# Mutating a nanobody against ribonuclease VapC

Target, ribonuclease VapC from Synechococcales: MSLPLALDTNVLVRLLTNDDPEQAERAAHLIDGSSACFVPITVTLELEWVLRGAYRLSPEVVIRAFEGLMAIPQVHLEHDDQVLNALEWHRHGLDFADSLHLARSEGCRALISFDRSLARCAAGLGLTPAVEEP

Starting nanobody, numbered sequentially rather than by an antibody scheme: QVQLVESGGGLVQAGGSLRLSCAASGSISNIFRMGWYRQAPGKQRELVAVIIAGTQKIYADSVEGRSTISSDNAKNTVYLQLSSLKPEDTAVYYCNALVFSSSGKRPLRNYWGQGTQVTVSS

Predicted complex (target, then binder):
Amino acid sequence: MSLPLALDTNVLVRLLTNDDPEQAERAAHLIDGSSACFVPITVTLELEWVLRGAYRLSPEVVIRAFEGLMAIPQVHLEHDDQVLNALEWHRHGLDFADSLHLARSEGCRALISFDRSLARCAAGLGLTPAVEEP
Amino acid sequence: QVQLVESGGGLVQAGGSLRLSCAASGSISNIFRMGWYRQAPGKQRELVAVIIAGTQKIYADSVEGRSTISSDNAKNTVYLQLSSLKPEDTAVYYCNALVFSSSGKRPLRNYWGQGTQVTVSS
């Protein structure tokens, strides 16, 4: 069993958007031919930011993109259980980055933030840990 | 497997219009995006227009205002209406689809059609 390949954000962007068809095809062939591919959590965060900011994709479309990637048997997202939670919270209106920060704060007493909207939304959804102002 | 079949290409005079169709068939659940790309001789294949998740449309700058992409999701078909055609629009136009699949040996497939020639005469 060989070591997994780590996938950078631009590889996933090419695959999902096909804005560079030659690179997109190379990305697809690489993934299909690999036994295991790994997506670092920092790449997961950046991917959403790029798809939303540069490609103006809606939350619904971004969530479907992540669901598609996570359905690929050889593709493993770092802390995929927390990513799934973050995607679900994003579906309910939380910003993805905020959702991922909160999911990654599992085991902490609280996530400290000045963002009152985040605190209210997280409380309304019953999420843990609590989001608190300093 | 998925097959993409383009139609509607041909010879048209500058200023004219053309409607291209691309029908997807086969194991077509979970099409994530469908769209049109073109390649002129000696050039790289470039985006023309794409529909992502059946809802969001993206157009290349070179065709914005002169093109409309649409879909009939029940028929897994995407259409490209091109108007105000120019000689520089001459190219082979390719349909592309990205399909997610939760089963089978190749769960991620980026499919290309065979292409349809569009020639714009002056």
């Amino acid at each position: 069993m060989s070591l997994p390949l780590a996938l950078d954000t631009n590889v996933l962007v090419r695959l999902l958007t096909n804005d560079d068809p030659e690179q997109a095809e190379r990305a697809a062939h690489l993934i299909d031919g690999s036994s295991a591919c790994f997506v670092p959590i920092t790449v997961t965060l950046e991917l959403e930011w790029v798809l939303r900011g540069a490609y103006r994709l809606s939350p619904e479309v971004v969530i479907r993109a992540f669901e598609g990637l996570m359905a690929i048997p050889q593709v493993h997202l770092e802390h995929d259980d927390q990513v799934l939670n973050a995607l679900e919270w994003h579906r309910h209106g939380l910003d993805f980055a905020d959702s991922l920060h909160l999911a990654r704060s599992e085991g902490c007493r609280a996530l400290i933030s000045f963002d009152r909207s985040l605190a209210r939304c997280a409380a309304g959804l019953g999420l843990t840990p609590a989001v608190e102002e300093p | 497997q998925v097959q993409l079949v383009e139609s509607g290409g041909g010879l048209v005079q500058a200023g004219g219009s053309l409607r291209l169709s691309c029908a997807a068939s086969g194991s077509i659940s979970n099409i994530f995006r469908m769209g049109w790309y073109r390649q002129a001789p000696g050039k790289q294949r470039e985006l023309v227009a794409v529909i992502i998740a059946g809802t969001q449309k993206i157009y290349a700058d070179s065709v914005e205002g002169r093109s409309t992409i649409s879909s009939d999701n029940a028929k897994n078909t995407v259409y490209l209406q091109l108007s105000s055609l120019k000689p520089e629009d001459t190219a082979v136009y390719y349909c592309n689809a990205l399909v997610f699949s939760s089963s089978g040996k190749r769960p991620l497939r980026n499919y290309w059609g065979q292409g349809t020639q569009v020639t714009v005469s002056s």

All structures and outcomes here come from computed predictions, not from measurements.

## Step 1: I58→T + L98→W

Binder I58 in CDR2 grazes target Y55, while L98 in CDR3 rests against target L15 and L16. The variant ranks lower and is dropped. The model cannot place it reliably; tryptophan may be too bulky beside the two leucines, though either mutation could be responsible.

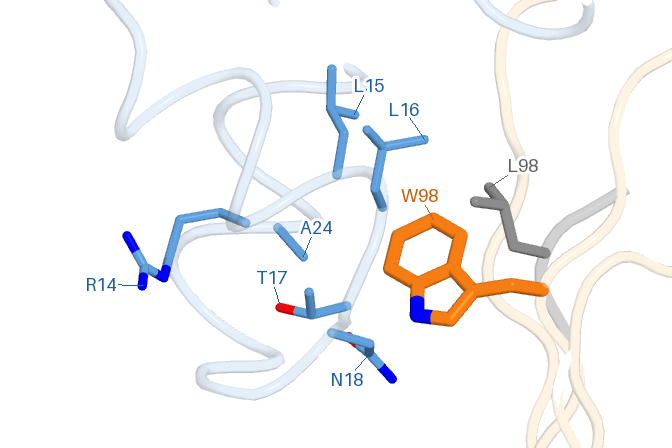
L98→W, with the old side chain in gray, the new one in orange, and target residues including L15 and L16 in blue. Throughout, dashed lines are the polar contacts of just the one model drawn; the text goes by what most predictions agree on, which may be fewer bonds.

## Step 2: Q56→T + P107→L

In CDR2, Q56 hydrogen-bonds to target S58 and the backbone of target R56. In CDR3, P107 lies against target I72 and P73. Mutating both is predicted to impair binding, so the starting design stays. No clear complex emerges. Threonine may fall short of glutamine's partners, or the loop may need proline's rigidity.

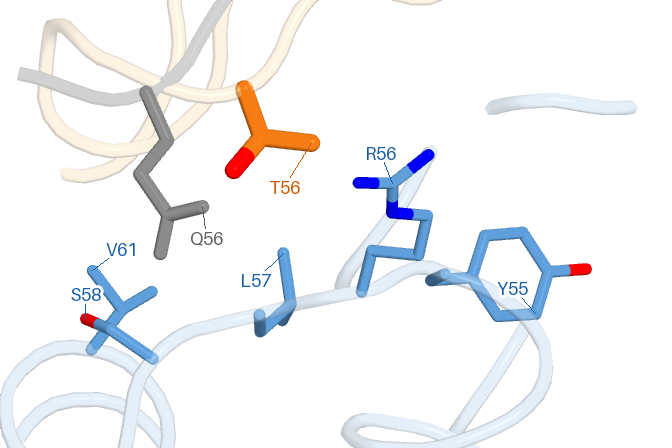
Q56→T beside target R56, L57, S58 and V61.

## Step 3: I58→R + K105→S

Binder I58 only brushes target Y55, and K105 in CDR3 has no lasting partner. This variant is a better predicted binder and becomes the best design so far. R58 lies against target Y55 and hydrogen-bonds to its backbone. Since S105 also lacks a partner, arginine's long polar reach is a plausible cause, although it is not tested alone.

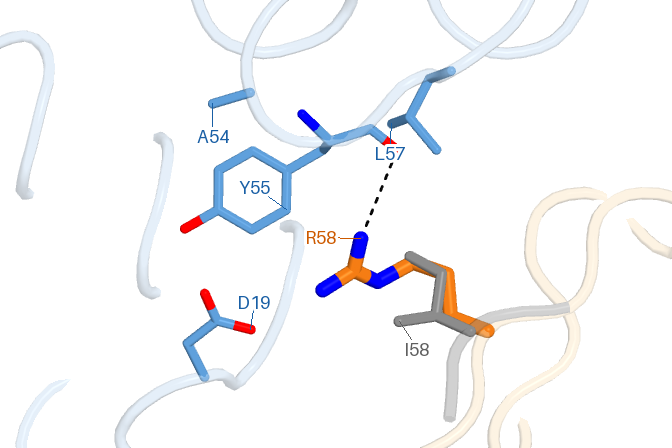
I58→R near target D19 and Y55.

## Step 4: Q56→Y + F100→I

Binder Q56 bonds to the target loop around S58, and F100 in CDR3 covers target G68. The pair ranks far lower and is discarded. With no dependable structure, the reasons are conjecture: tyrosine may crowd the loop, and branched isoleucine may cover a helical glycine less well than a flat ring.

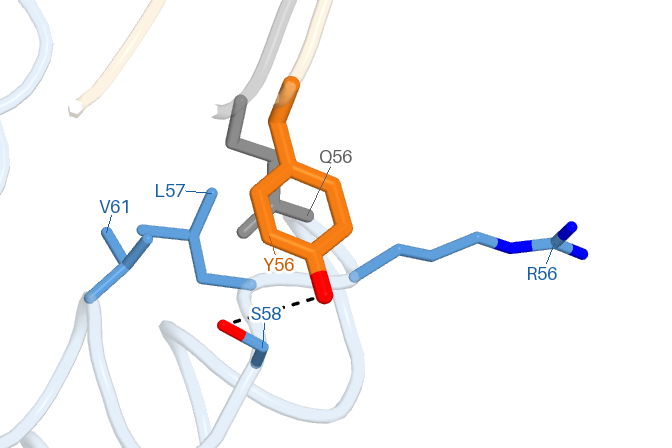
Q56→Y alongside target R56, S58 and V61.

## Step 5: L98→R + F100→Y

Binder L98 meets target L15 and L16, and binder F100 meets target G68. By the model, the variant is much less likely to bind, and neither mutation is kept. Its placement is uncertain. Both mutations may push polar groups onto a largely nonpolar surface.

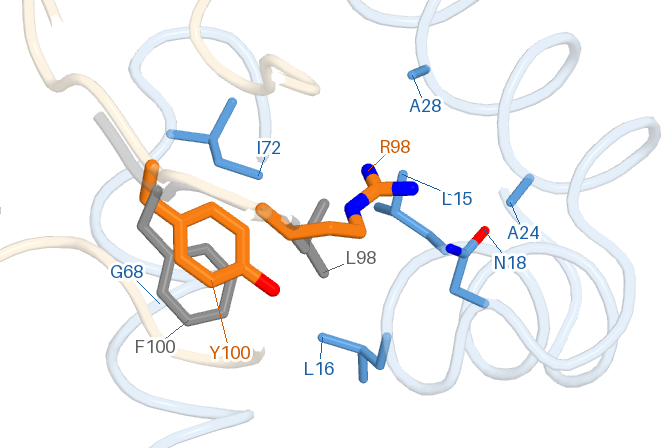
L98→R + F100→Y with target L15, L16 and G68.

## Step 6: R58→H + S101→N

Binder R58 bonds to the backbone of target Y55, while S101 in CDR3 skims target A71. The result is a poorer predicted binder and is set aside. H58 only brushes target Y55 and L57, and N101 has no steady partner. Losing the backbone bond may outweigh a new hydrogen bond between binder N30 and target R64.

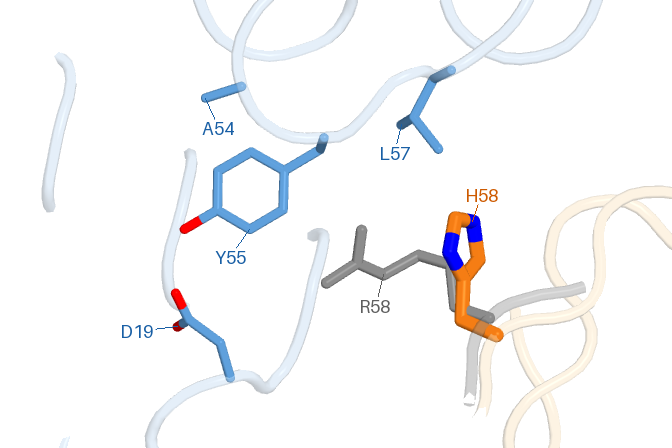
R58→H next to target Y55 and L57.

## Step 7: N96→R + L108→G

In CDR3, N96 hydrogen-bonds to target N18, and L108 contacts target L15 and I72. The variant is predicted to bind far worse, leaving the step 3 design in place. No reliable arrangement is found. Arginine may be too large at 96, while glycine removes a hydrophobic contact and may loosen the loop.

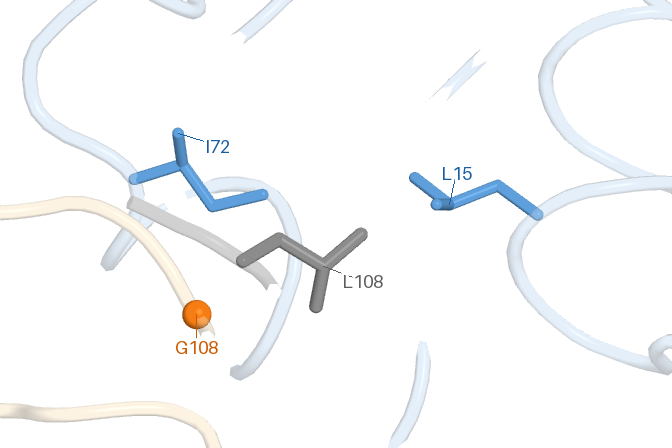
L108→G beside target L15 and I72.

## Step 8: F100→S + R109→E

Binder F100 covers target G68, and R109 in CDR3 forms a salt bridge with target D32. These mutations are predicted to impair binding severely and are dropped. The new contacts cannot be read with confidence, but serine probably leaves G68 uncovered, and glutamate may repel D32.

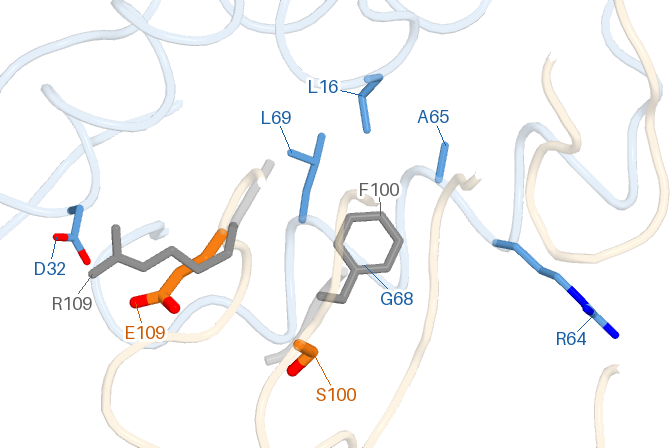
F100→S + R109→E with target G68 and D32.

## Step 9: R33→S + F100→T

R33 in CDR1 hydrogen-bonds to the backbone of target L15 and L16, while binder F100 sits over target G68. Ranking far lower, the variant is rejected. The model settles on no convincing complex, perhaps because shortening two large side chains removes too much contact surface.

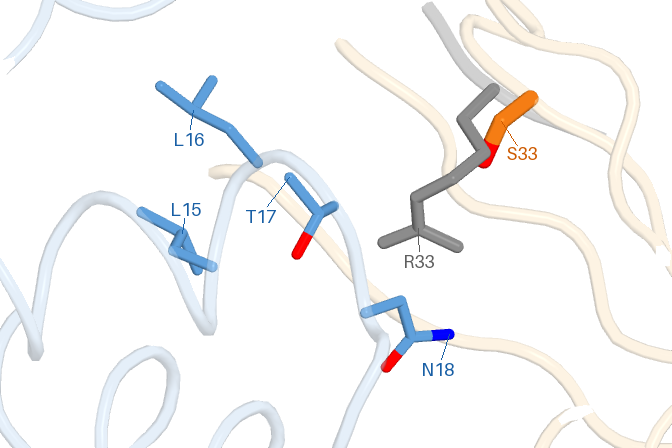
R33→S near target L15, L16, T17 and N18.

## Step 10: R33→Q + Q56→D

Binder R33 bonds to the target backbone at L15 and L16, and binder Q56 does so at R56 and S58. The variant ranks higher, and both mutations join the best design so far.

D56 keeps the hydrogen bonds to target S58 and the contact with target V61. Q33 only grazes target L16, T17 and N18, and binder R58 loses its backbone bond, though it forms a salt bridge with target D19 in this design. Aspartate's carboxylate may suit serine's hydroxyl and backbone NH, but the contacts do not clearly explain the gain.

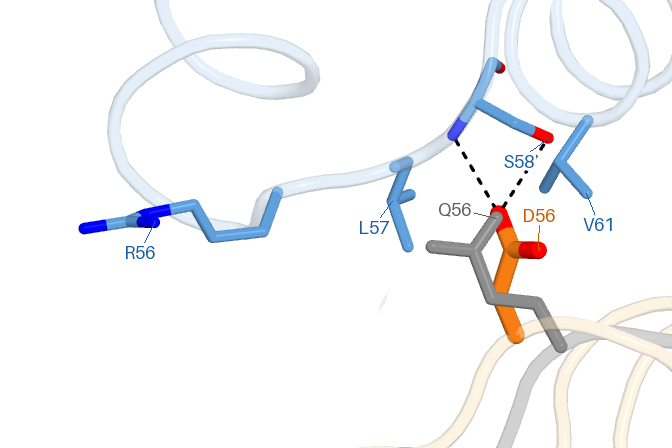
Q56→D beside target S58 and V61.

## Step 11: N96→T + F100→L

Binder N96 bonds to target N18, and F100 now touches target L16 as well as G68. This is a much poorer predicted binder and is not kept. L100 retains both partners, but T96 loses the hydrogen bond. Binder R58 also parts from target D19, and binder P107 from target I31 and I72. The shorter reach of threonine may matter, as may the missing aromatic ring.

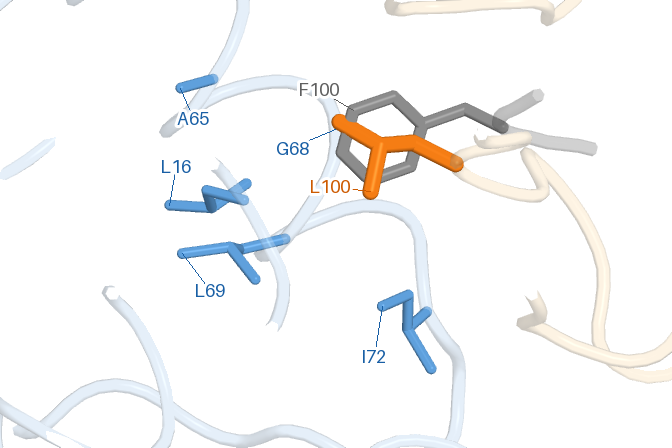
F100→L near target L16 and G68.

## Step 12: S102→T + L108→R

In CDR3, S102 has no steady partner, and L108 leans on target L15. The pair is predicted to improve binding and is carried forward.

R108 still lies against target L15 and adds hydrogen bonds to its backbone and to target N18. T102 merely skims target A71, and binder R58 gives up its salt bridge. Arginine plausibly helps because its hydrocarbon stem stands in for leucine while its tip reaches polar partners, though T102 may contribute.

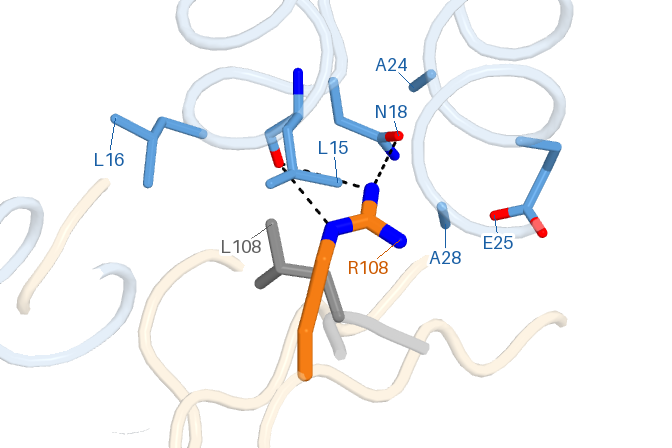
L108→R among target L15, N18 and A24.

## Step 13: I31→Q + R108→S

The backbone of I31 in CDR1 bonds to target R64, and binder R108 links target L15 and N18. The variant ranks far lower, so the step 12 design stands. Q31 and S108 make only faint contact, and the hydrogen bonds at both positions vanish. A new salt bridge from binder R106 to target E25 apparently cannot compensate.

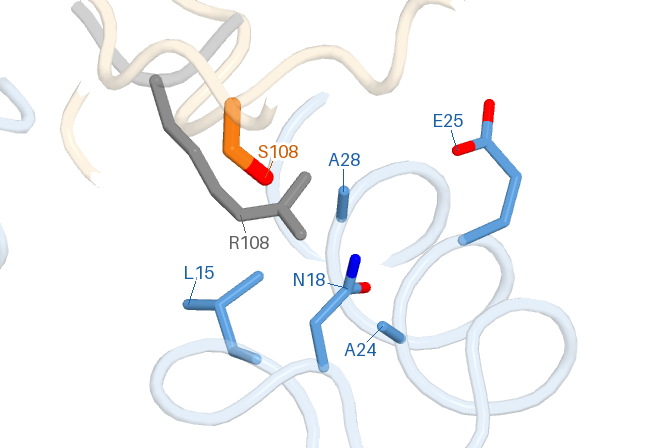
R108→S with target L15, N18 and A28.

## Step 14: F32→P + S105→T

F32 in CDR1 nestles against target V61, R64 and A65, while binder S105 brushes target P73 and Q74. Binding becomes far less likely, by the model, and both mutations are discarded. No trustworthy structure results. Proline is the likelier cause, since it removes the ring from the target helix and constrains the CDR1 backbone.

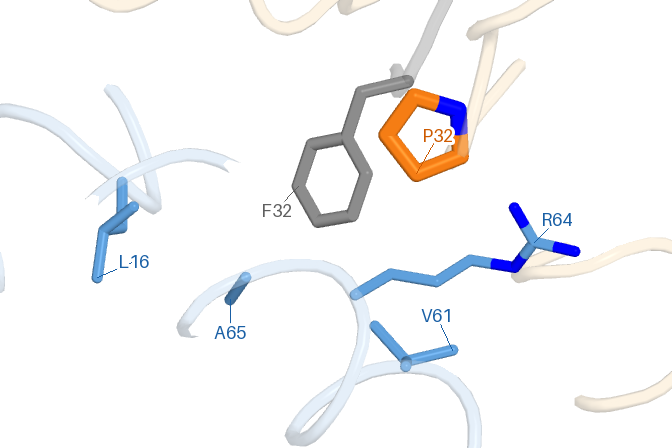
F32→P beside target V61, R64 and A65.

## Step 15: Q33→R + D56→Q

Binder Q33 now bonds to the backbone of target T17, and binder D56 to target S58. Restoring the starting residues gives a much poorer predicted binder, so Q33 and D56 stay. The model cannot place this variant securely, although the same pair formed clear contacts earlier. Its effect may depend on other residues: binder R33 and R108 could compete for the backbone of target L15.

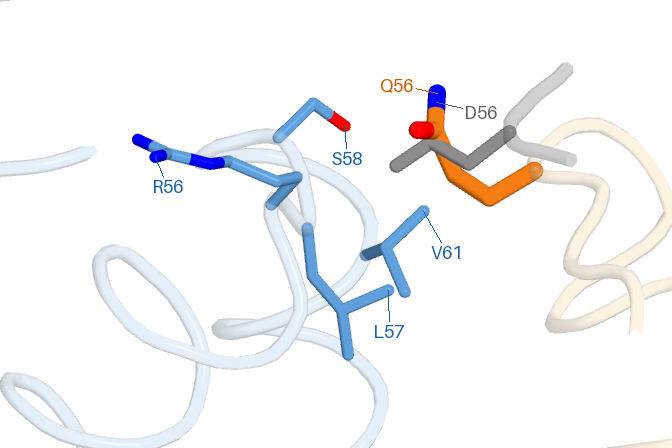
D56→Q near target R56, S58 and V61.

## Step 16: D56→A + R108→Y

Binder D56 hydrogen-bonds to target S58, and binder R108 to target L15 and N18. The variant is predicted to bind much worse and is dropped. Y108 keeps the backbone bond to L15 but misses N18, while A56 only grazes target L57. The lost polar contacts probably account for the decline, though their shares cannot be separated.

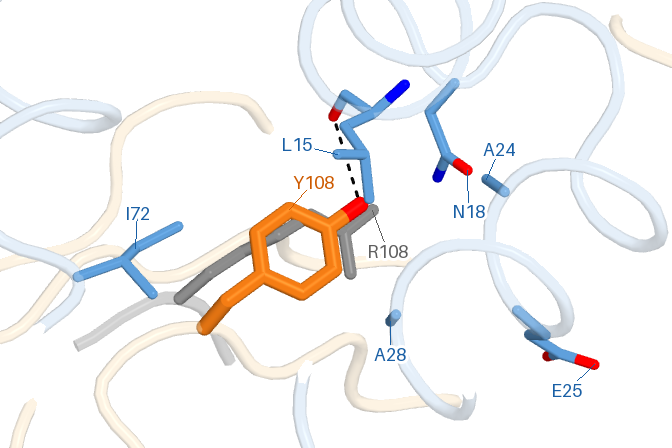
R108→Y among target L15, N18 and A28.

## R33→Q + Q56→D + I58→R + S102→T + K105→S + L108→R

The best design overall carries the mutations of steps 3, 10 and 12. It ranks far higher than the start, and its interface is predicted with confidence.

Final sequence: QVQLVESGGGLVQAGGSLRLSCAASGSISNIFQMGWYRQAPGKQRELVAVIIAGTDKRYADSVEGRSTISSDNAKNTVYLQLSSLKPEDTAVYYCNALVFSTSGSRPRRNYWGQGTQVTVSS

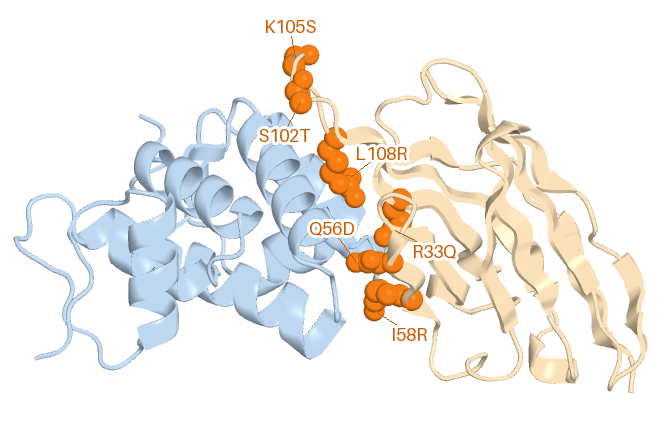
The final complex, with the target in pale blue, the binder in pale orange, and side chains that differ from the start as orange spheres.

## What the target wants from a binder

The predictions favor phenylalanine at binder positions 32 and 100, against the target helix that runs through V61 and G68, and P107 beside target I72 and P73. Every variant that replaces F100 ranks far lower, although each also carries a second mutation.

Around these nonpolar contacts, the model favors hydrogen-bonding side chains of suitable reach. Target N18 is the hub, engaged by binder Y37, N96, R108 and N110. Binder Q33 meets the backbone of target T17, D56 bonds to target S58, and R58 rests against target Y55. A CDR3 arginine pairs with target D32: R109 at the start, R106 at the end.

The predictions discourage bulky or charged replacements for binder L98, proline at 32, very small residues at 108, an acid at 109, and changes that give up bonds to target N18 or S58. Because all mutations come in pairs, each single-position preference remains an inference.